Designing a minibinder for a Thermoproteota deaminase-reductase domain protein

The target is a bacterial bifunctional deaminase-reductase C-terminal domain-containing protein from Thermoproteota.

Target sequence: MRAVGARPYTVIFSTATVDGRIASSTGYSMLSCSYDLTRLRLLRGAAEAVMVGASTVLLDNPSLRKRLEPRSDRYYRVVVDGRLRIHEDLRLLREPGPPVIVFTATRDPEKIRRLESRGARVHLVGDDGVIDLGEAMRILVTVYGVRRLLVEGGGVLNYSMLREGLVDELRVTYTPYVFAAGRSVVDDPEARGFATTSESPRLRLVCMEKCPCGNCVHAAYRVESTCCPPASGPYIEPCLSQKLRGLTTRAEQLYEW

Starting binder sequence: GFEELSPEAQEVLGMKPTPAGQEGIKEVQALVQNPDIKTDEQIVKGAFAILDKLLAKYDKKKVINTVRYLVDLYYEDNDEVLKQVFEKLDSLK

The two are predicted to dock like this:
């Protein structure tokens, strides 16, 4: 009998400089080409939830709503917020959209009530500001039926997910820039990280493709160091170029014929 | 499904975008990456300048599709920019 996984199949997607930075030392992060943003919307379409850290939400105030077809029927917007720093006036909560799930490790009944009054589904998972990501993943599967998860960062969330063996794919678009400093795709705030290659999660390259923009590379790695089997298998093709080529062919037929 | 992408998306996503698409991709990305452009007013002015430049060189329908798709991609969470740019594009049809 095959074990039923208590975590979604999870894909991290980040856009970075060649030297692995998602933002400069001043916070500048405008790296994506139009194909990369389209790639993001394809990934969101295939996923049943998108997950981001609280810092990303507070800095960027994203809607996380835009997805390309085909789109899953189930789609949750998940915020990981150990210290419960987000507030009810954020776009995610003020504007209509897919349901919002908040995982926190801070017991604050008044703030939880304010978030819930805006429709947020708040779960206490952990203690003293420290998130229990394993429990958060179990809740996504068992309570919400989420089997396909996309993680859009930031670097601290990516690190925590990788360290705990909760990631199945790491996808990075490398853009034609170098920041030399600033925030990383995977970032340990305590600056310890993975000290040797034997401590690193094991990655296996499953696709590397040049972006149609001419200057970016999309790399997809399977993560083979996981805590436990996911609830489902892969939900994204290793190489996205076949989907992009299909779009190109139809577009030319529709517009130039 | 996947085959039902908007005409704007189809024009820009191609492996060989149209000449208007190629230039639009460069111009809108340069606008987005320009650190001196910070306000909604500056963004809209920049988008209109790009629109005028492309209209002088390319088919109007292709330009409208290109600009609509690229601005929607880059400024998806900026309701004011989207409103003003889309109203301008609609006025050109």
């Amino acid at each position: 009998m095959r074990a039923v996984g208590a975590r979604p199949y999870t894909v991290i997607f980040s856009t970075a400089t060649v030297d692995g930075r998602i933002a400069s030392s001043t916070g500048y992060s405008m790296l994506s080409c139009s194909y990369d943003l389209t790639r993001l919307r394809l990934l969101r379409g295939a996923a049943e939830a998108v997950m981001v850290g609280a810092s990303t939400v507070l800095l960027d105030n994203p809607s996380l709503r835009k997805r390309l077809e085909p789109r899953s029927d189930r789609y949750y917007r998940v915020v990981v917020d150990g210290r419960l720093r987000i507030h009810e006036d954020l776009r995610l909560l003020r504007e209509p959209g897919p349901p919002v799930i908040v995982f926190t490790a801070t017991r604050d009944p008044e703030k939880i009530r304010r978030l819930e009054s805006r429709g947020a589904r708040v779960h206490l998972v952990g203690d003293d500001g420290v998130i229990d990501l394993g429990e958060a993943m179990r809740i996504l599967v068992t309570v919400y039926g989420v089997r396909r998860l996309l993680v859009e960062g930031g670097g601290v969330l990516n690190y925590s997910m990788l360290r705990e063996g909760l990631v199945d794919e790491l996808r990075v678009t490398y853009t034609p820039y170098v920041f030399a400093a600033g925030r990383s795709v995977v970032d340990d705030p305590e600056a310890r990280g993975f000290a040797t290659t034997s401590e690193s999660p094991r990655l296996r390259l499953v696709c590397m493709e040049k972006c149609p923009c001419g200057n970016c590379v999309h790399a997809a790695y399977r993560v083979e160091s996981t805590c436990c089997p996911p609830a489902s298998g892969p939900y994204i093709e290793p190489c996205l170029s076949q989907k992009l080529r299909g779009l190109t062919t139809r577009a030319e037929q529709l517009y130039e014929w | 499904g996947f085959e039902e992408l908007s005409p704007e998306a189809q024009e820009v996503l191609g492996m060989k975008p149209t000449p208007a698409g190629q230039e639009g991709i460069k111009e809108v990305q340069a606008l987005v990456q320009n650190p001196d452009i910070k306000t909604d007013e500056q963004i809209v002015k920049g988008a209109f300048a790009i629109l005028d430049k492309l209209l002088a060189k390319y088919d109007k329908k292709k330009v409208i599709n290109t600009v609509r798709y690229l601005v929607d991609l880059y400024y998806e969470d900026n309701d004011e920019v989207l409103k003003q740019v889309f109203e301008k594009l609609d006025s050109l049809k």

All structures and binding effects here are model predictions, and experiments might show something different.

Trial 1. The mutations E3G and P7I fall in the binder's opening loop and first helix, where neither original residue keeps a steady contact with the target. Grafting them onto the baseline, at this point the starting design, leaves its predicted grip about the same. G3 forms a backbone-to-backbone hydrogen bond with target E69, and I7 grazes target A251. These peripheral contacts apparently add little, and the mutations are not kept.

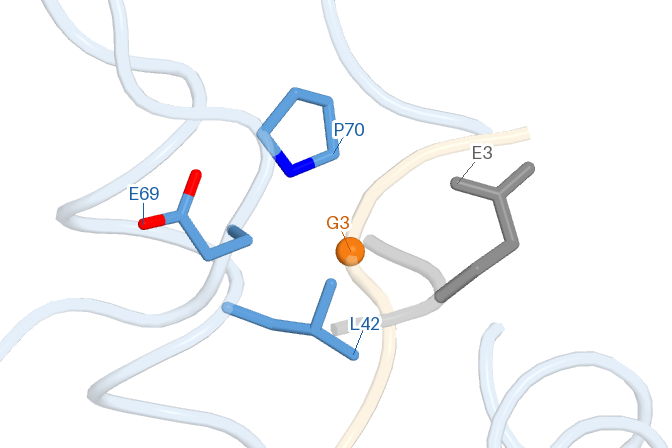
E3G near target L42, E69 and P70, with the old side chain in gray, the new one in orange and the target's residues in blue. Dashes in these pictures mark polar contacts in a single prediction; the text goes by what most predictions agree on, which may be fewer bonds.

Trial 2. E3K reverses the charge at the same loop position, and Q10H puts an imidazole ring on the first helix. Neither E3 nor Q10 has a lasting contact with the target. The variant shows much poorer predicted binding. It cannot be placed on the target with confidence, and since no steady contact is removed, the interface offers no explanation. Either mutation could be responsible, and both are dropped.

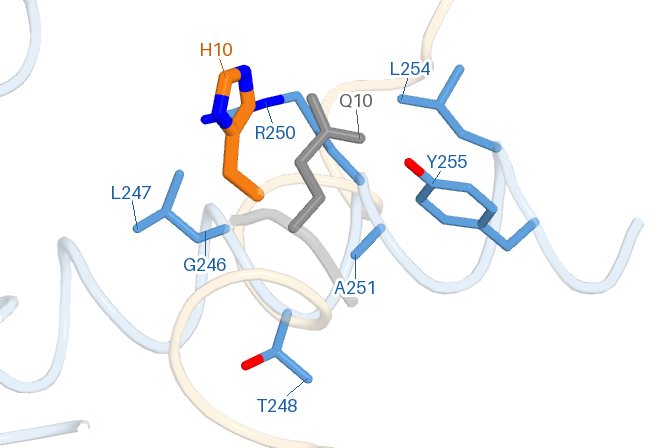
Q10H beside target L247, T248, R250, A251 and L254.

Trial 3. E3D shortens the acidic side chain, while Q10K adds a positive charge, again replacing residues that stay clear of the target. Predicted affinity for this variant stays about the same. The binder shifts its pose, but neither D3 nor K10 settles against the target. The starting design remains the baseline.

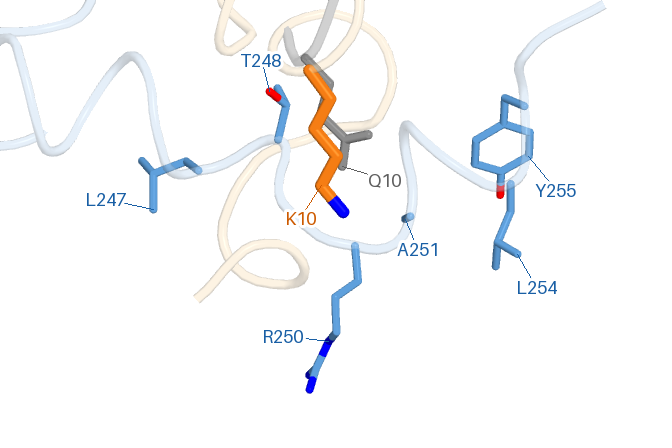
Q10K beside target L247, R250, A251, L254 and Y255.

Trial 4. Q33V in the binder's second helix is paired with D79Y in its fifth. Q33 hydrogen-bonds to target Y177 and the backbone of M30, and its own backbone bonds to target Y28. D79 forms a salt bridge with target R91 but also lies near the like charge of E95. The pair is predicted to be strongly unfavorable, with no reliable binding mode. Valine cannot make glutamine's side-chain hydrogen bonds, and tyrosine cannot form a salt bridge, so either loss might account for the result. Neither mutation is retained.

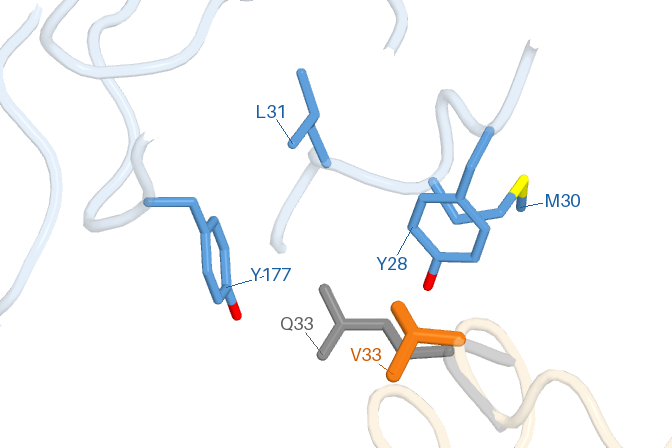
Q33V with target Y28, M30, L31 and Y177.

Trial 5. Q33L replaces the same hydrogen-bonding glutamine, and N65M replaces a fourth-helix residue that only brushes target Y255. With these mutations, the modelled binder appears to bind far less tightly. Its placement is uncertain, and the baseline stands. Both variants with a nonpolar residue at position 33 fare badly, which suggests that this site needs a polar side chain, although each carries a second mutation.

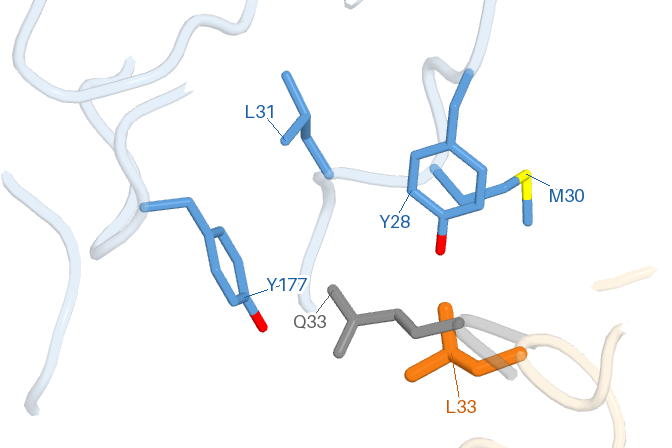
Q33L with target Y28, M30, L31 and Y177.

Trial 6. E3D is now tried alone, at the loop position where glutamate has no steady partner. The predicted result is an improvement, and the variant becomes the baseline. D3 has no steady partner either, so the contacts do not explain the gain. The comparison with trial 3 suggests that Q10K offset the benefit there.

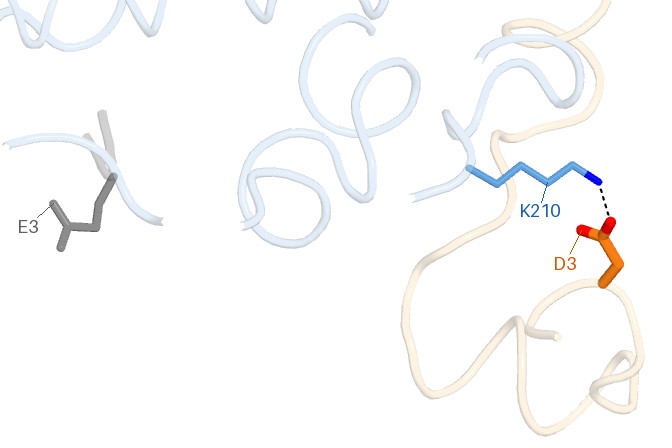
E3D shown with target K210.

Trial 7. Y69R and L70H alter neighbors in the binder's fourth helix. Y69 hydrogen-bonds to target T38 and rests against L247 and A251, whereas L70 only skims target S34. Grafting the pair onto the baseline greatly loosens its predicted grip. No dependable pose emerges, and both are discarded. Arginine may be a poor substitute for an aromatic ring on this partly nonpolar surface, but the polar histidine at position 70 could equally be the cause.

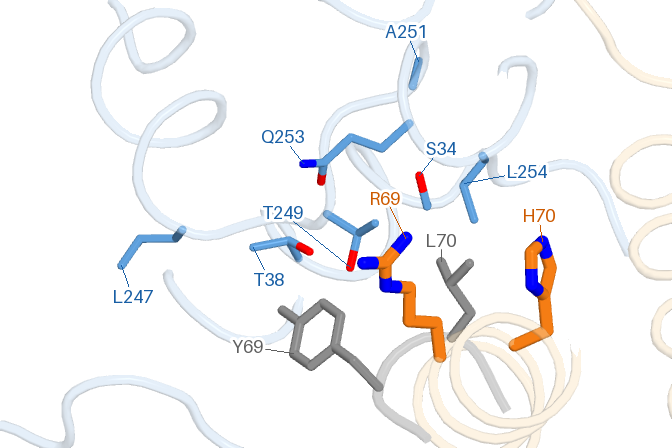
Y69R and L70H with target S34, T38, L247 and A251.

Trial 8. R68E reverses the charge of a fourth-helix residue that lies against target Y255. E76D shortens a loop residue that forms salt bridges with target R41 and R44 and leans on K66. The variant shows much weaker predicted binding, has no well-defined position on the target and is set aside. Aspartate keeps the charge but may fall short of the arginines, while glutamate at 68 gives up the arginine's ability to stack on an aromatic ring. The trial cannot separate these possibilities.

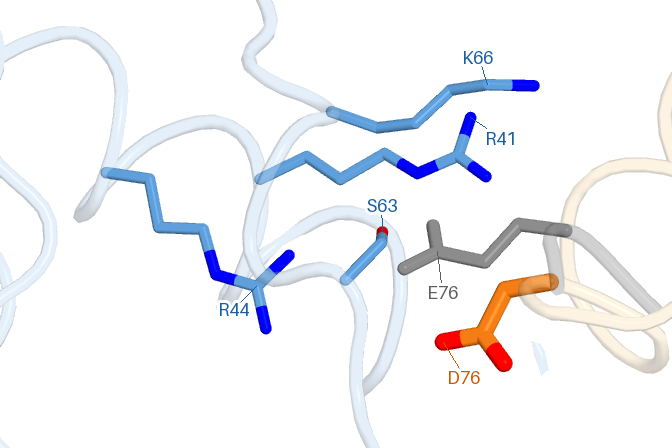
E76D with target R41, R44, S63 and K66.

Trial 9. L70K, on its own, puts a charge in place of the fourth-helix leucine that lightly touches target S34. Predicted affinity goes down sharply, no convincing complex is found, and L70 stays. So small a contact hardly explains so large a loss. The leucine may instead support the binder's own helix packing, which would also fit the result with L70H in trial 7.

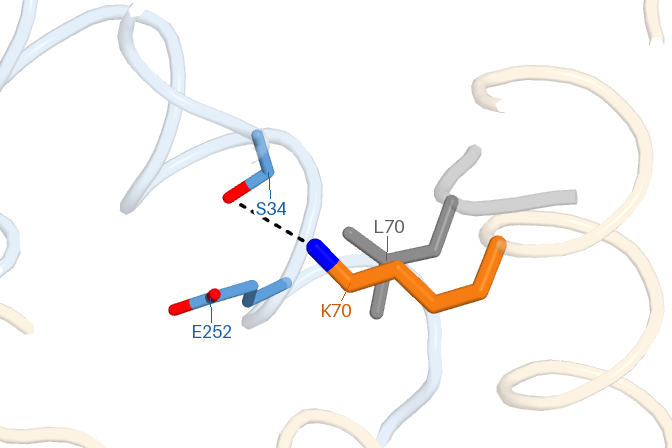
L70K with target S34 and E252.

Trial 10. Q29F changes a second-helix residue that sits against target C33. Y74H changes a fourth-helix tyrosine that hydrogen-bonds to the backbone of target S32 and S34 and lies against C33, S34 and L37. The combination is predicted to be favorable and becomes the baseline. F29 spreads across target L31, S32 and C33, while H74 keeps the packing on C33 and L37 and hydrogen-bonds to S34. The pose shifts: binder D72 trades its salt bridge with target K66 for one with R67, and binder E76 leaves K66. Broader coverage of the target loop by phenylalanine, with a smaller polar ring nearby, may underlie the gain, but neither mutation is tested alone.

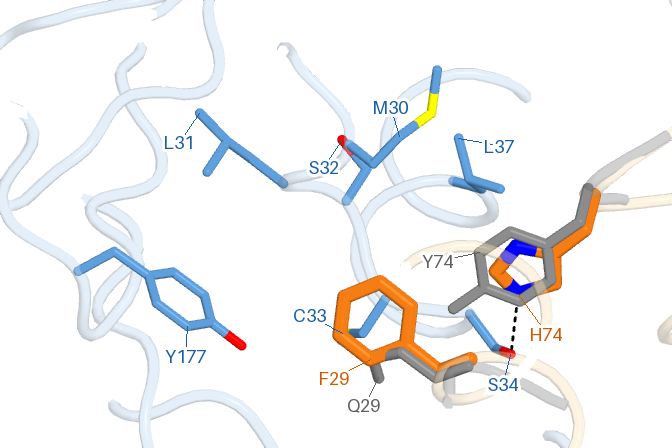
Q29F and Y74H with target L31, S32, C33, S34 and L37.

Trial 11. K16M and K62F replace lysines in the first and fourth helices, neither of which has a steady hold on the target. With these mutations, the modelled binder appears to bind more tightly, and both are carried forward. M16 nestles against target S34, Y35 and T38, with its backbone hydrogen-bonded to Y35, and F62 lies against target Y255 and W257. As the pose adjusts, binder Q22 gains a hydrogen bond to Y35. Binder F29, V32 and Q33 lose their contacts with target L31, M30 and Y28, respectively. Burying nonpolar side chains against the target's aromatic rings probably outweighs these losses, though the share of each mutation is unknown.

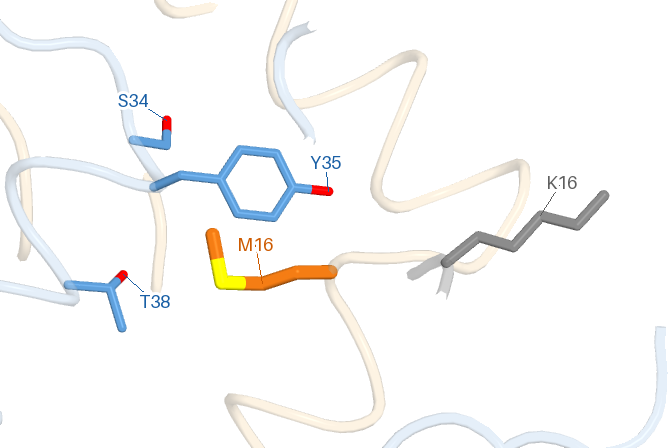
K16M with target S34, Y35 and T38.

Trial 12. F2L and F62L each exchange an aromatic ring for leucine. F2, in the opening loop, just reaches target K243, and F62 rests on target Y255 and W257. In the predictions, this is a neutral change. L2 packs against target L42, L240 and K243, and L62 keeps the same aromatic partners. Binder S6 also gains a hydrogen bond to target E69, and binder E11 and F29 pick up packing on target L254 and L31. Position 62 seems to accept either hydrophobic residue, but the added contacts bring no net benefit, and the baseline is unchanged.

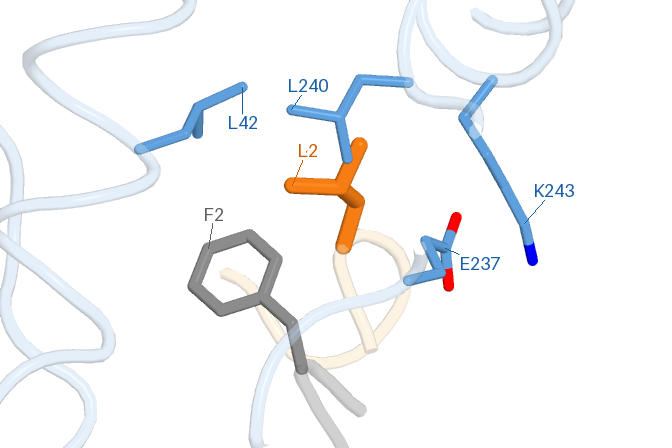
F2L with target L42, E237, L240 and K243.

Trial 13. P19A replaces a second-helix proline with no steady target contact. L73N replaces a fourth-helix leucine that fits against target S34, L37 and R41. Grafting these onto the baseline severely weakens its predicted grip, leaving no trustworthy pose, and neither is kept. Asparagine probably suits the nonpolar surface of L37 and the hydrocarbon stem of R41 poorly, although losing the proline could also disturb the binder's shape.

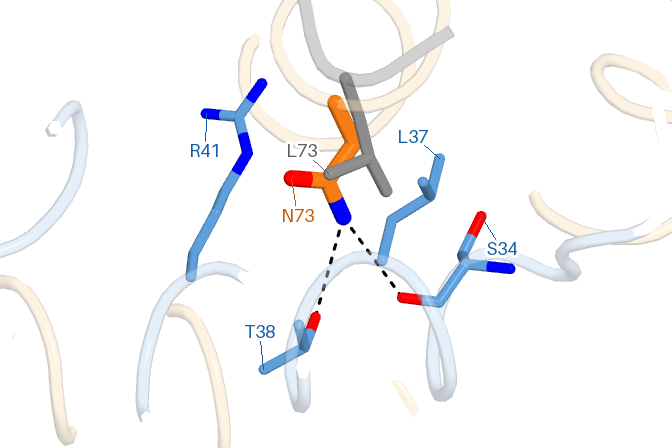
L73N with target S34, L37, T38 and R41.

Trial 14. E4S and D77A each remove a negative charge from a binder loop. E4 has no lasting partner. D77 hydrogen-bonds to the side chain and backbone of target S63, packs against S63 and R91, and bonds to R91 through its own backbone. The variant shows far poorer predicted binding, cannot be positioned reliably and is not adopted. Losing the carboxylate that holds S63 is the likelier cause, but a contribution from E4S cannot be excluded.

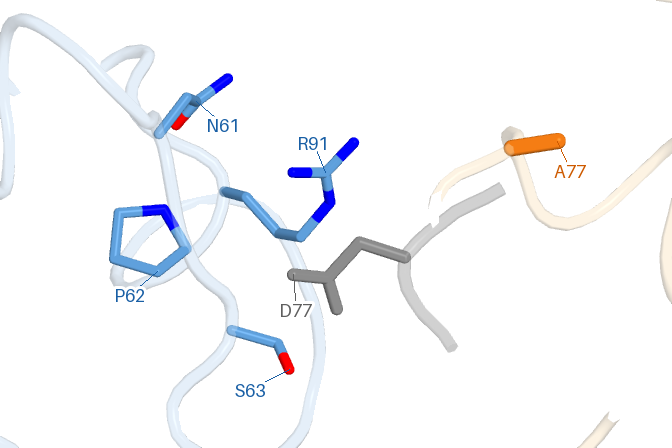
D77A with target N61, P62, S63 and R91.

The best design is the one from trial 11, carrying E3D, K16M, Q29F, K62F and Y74H. It is predicted to bind far better than the starting design, and its interface is modelled with confidence.

Final binder sequence: GFDELSPEAQEVLGMMPTPAGQEGIKEVFALVQNPDIKTDEQIVKGAFAILDKLLAKYDKKFVINTVRYLVDLHYEDNDEVLKQVFEKLDSLK

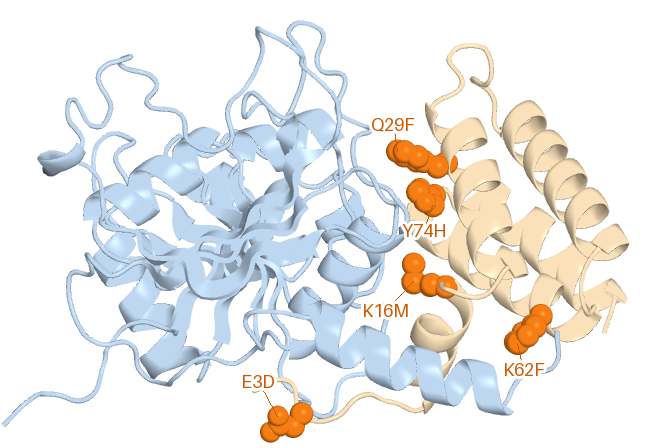
The final complex, with the target in pale blue, the binder in pale orange and the side chains that differ from the start as orange spheres.

For this target, the predictions favor a binder that covers the stretch from S32 to T38 with hydrophobic and ring-bearing side chains. Binder M16, I25, F29, L73 and H74 supply that packing, while Q22, Y69 and H74 hydrogen-bond to target Y35, T38 and S34, respectively. A hydrophobic residue at binder position 62, phenylalanine or leucine, suits target Y255 and W257.

Around this patch, the predictions favor polar partners: binder Q33 for target M30 and Y177, the acidic D72 and E76 for target R41, R44 and R67, and D77 for target S63 and R91. Aspartate is preferred to glutamate at binder position 3, for reasons the contacts do not reveal.

The clearest thing to avoid is lysine in place of binder L70. Nonpolar residues at 33, arginine at 69, asparagine at 73, and shortening or removing the acids at 76 and 77 also look risky, as does reversing the charge at 3 or 68, although each was tested only alongside another mutation.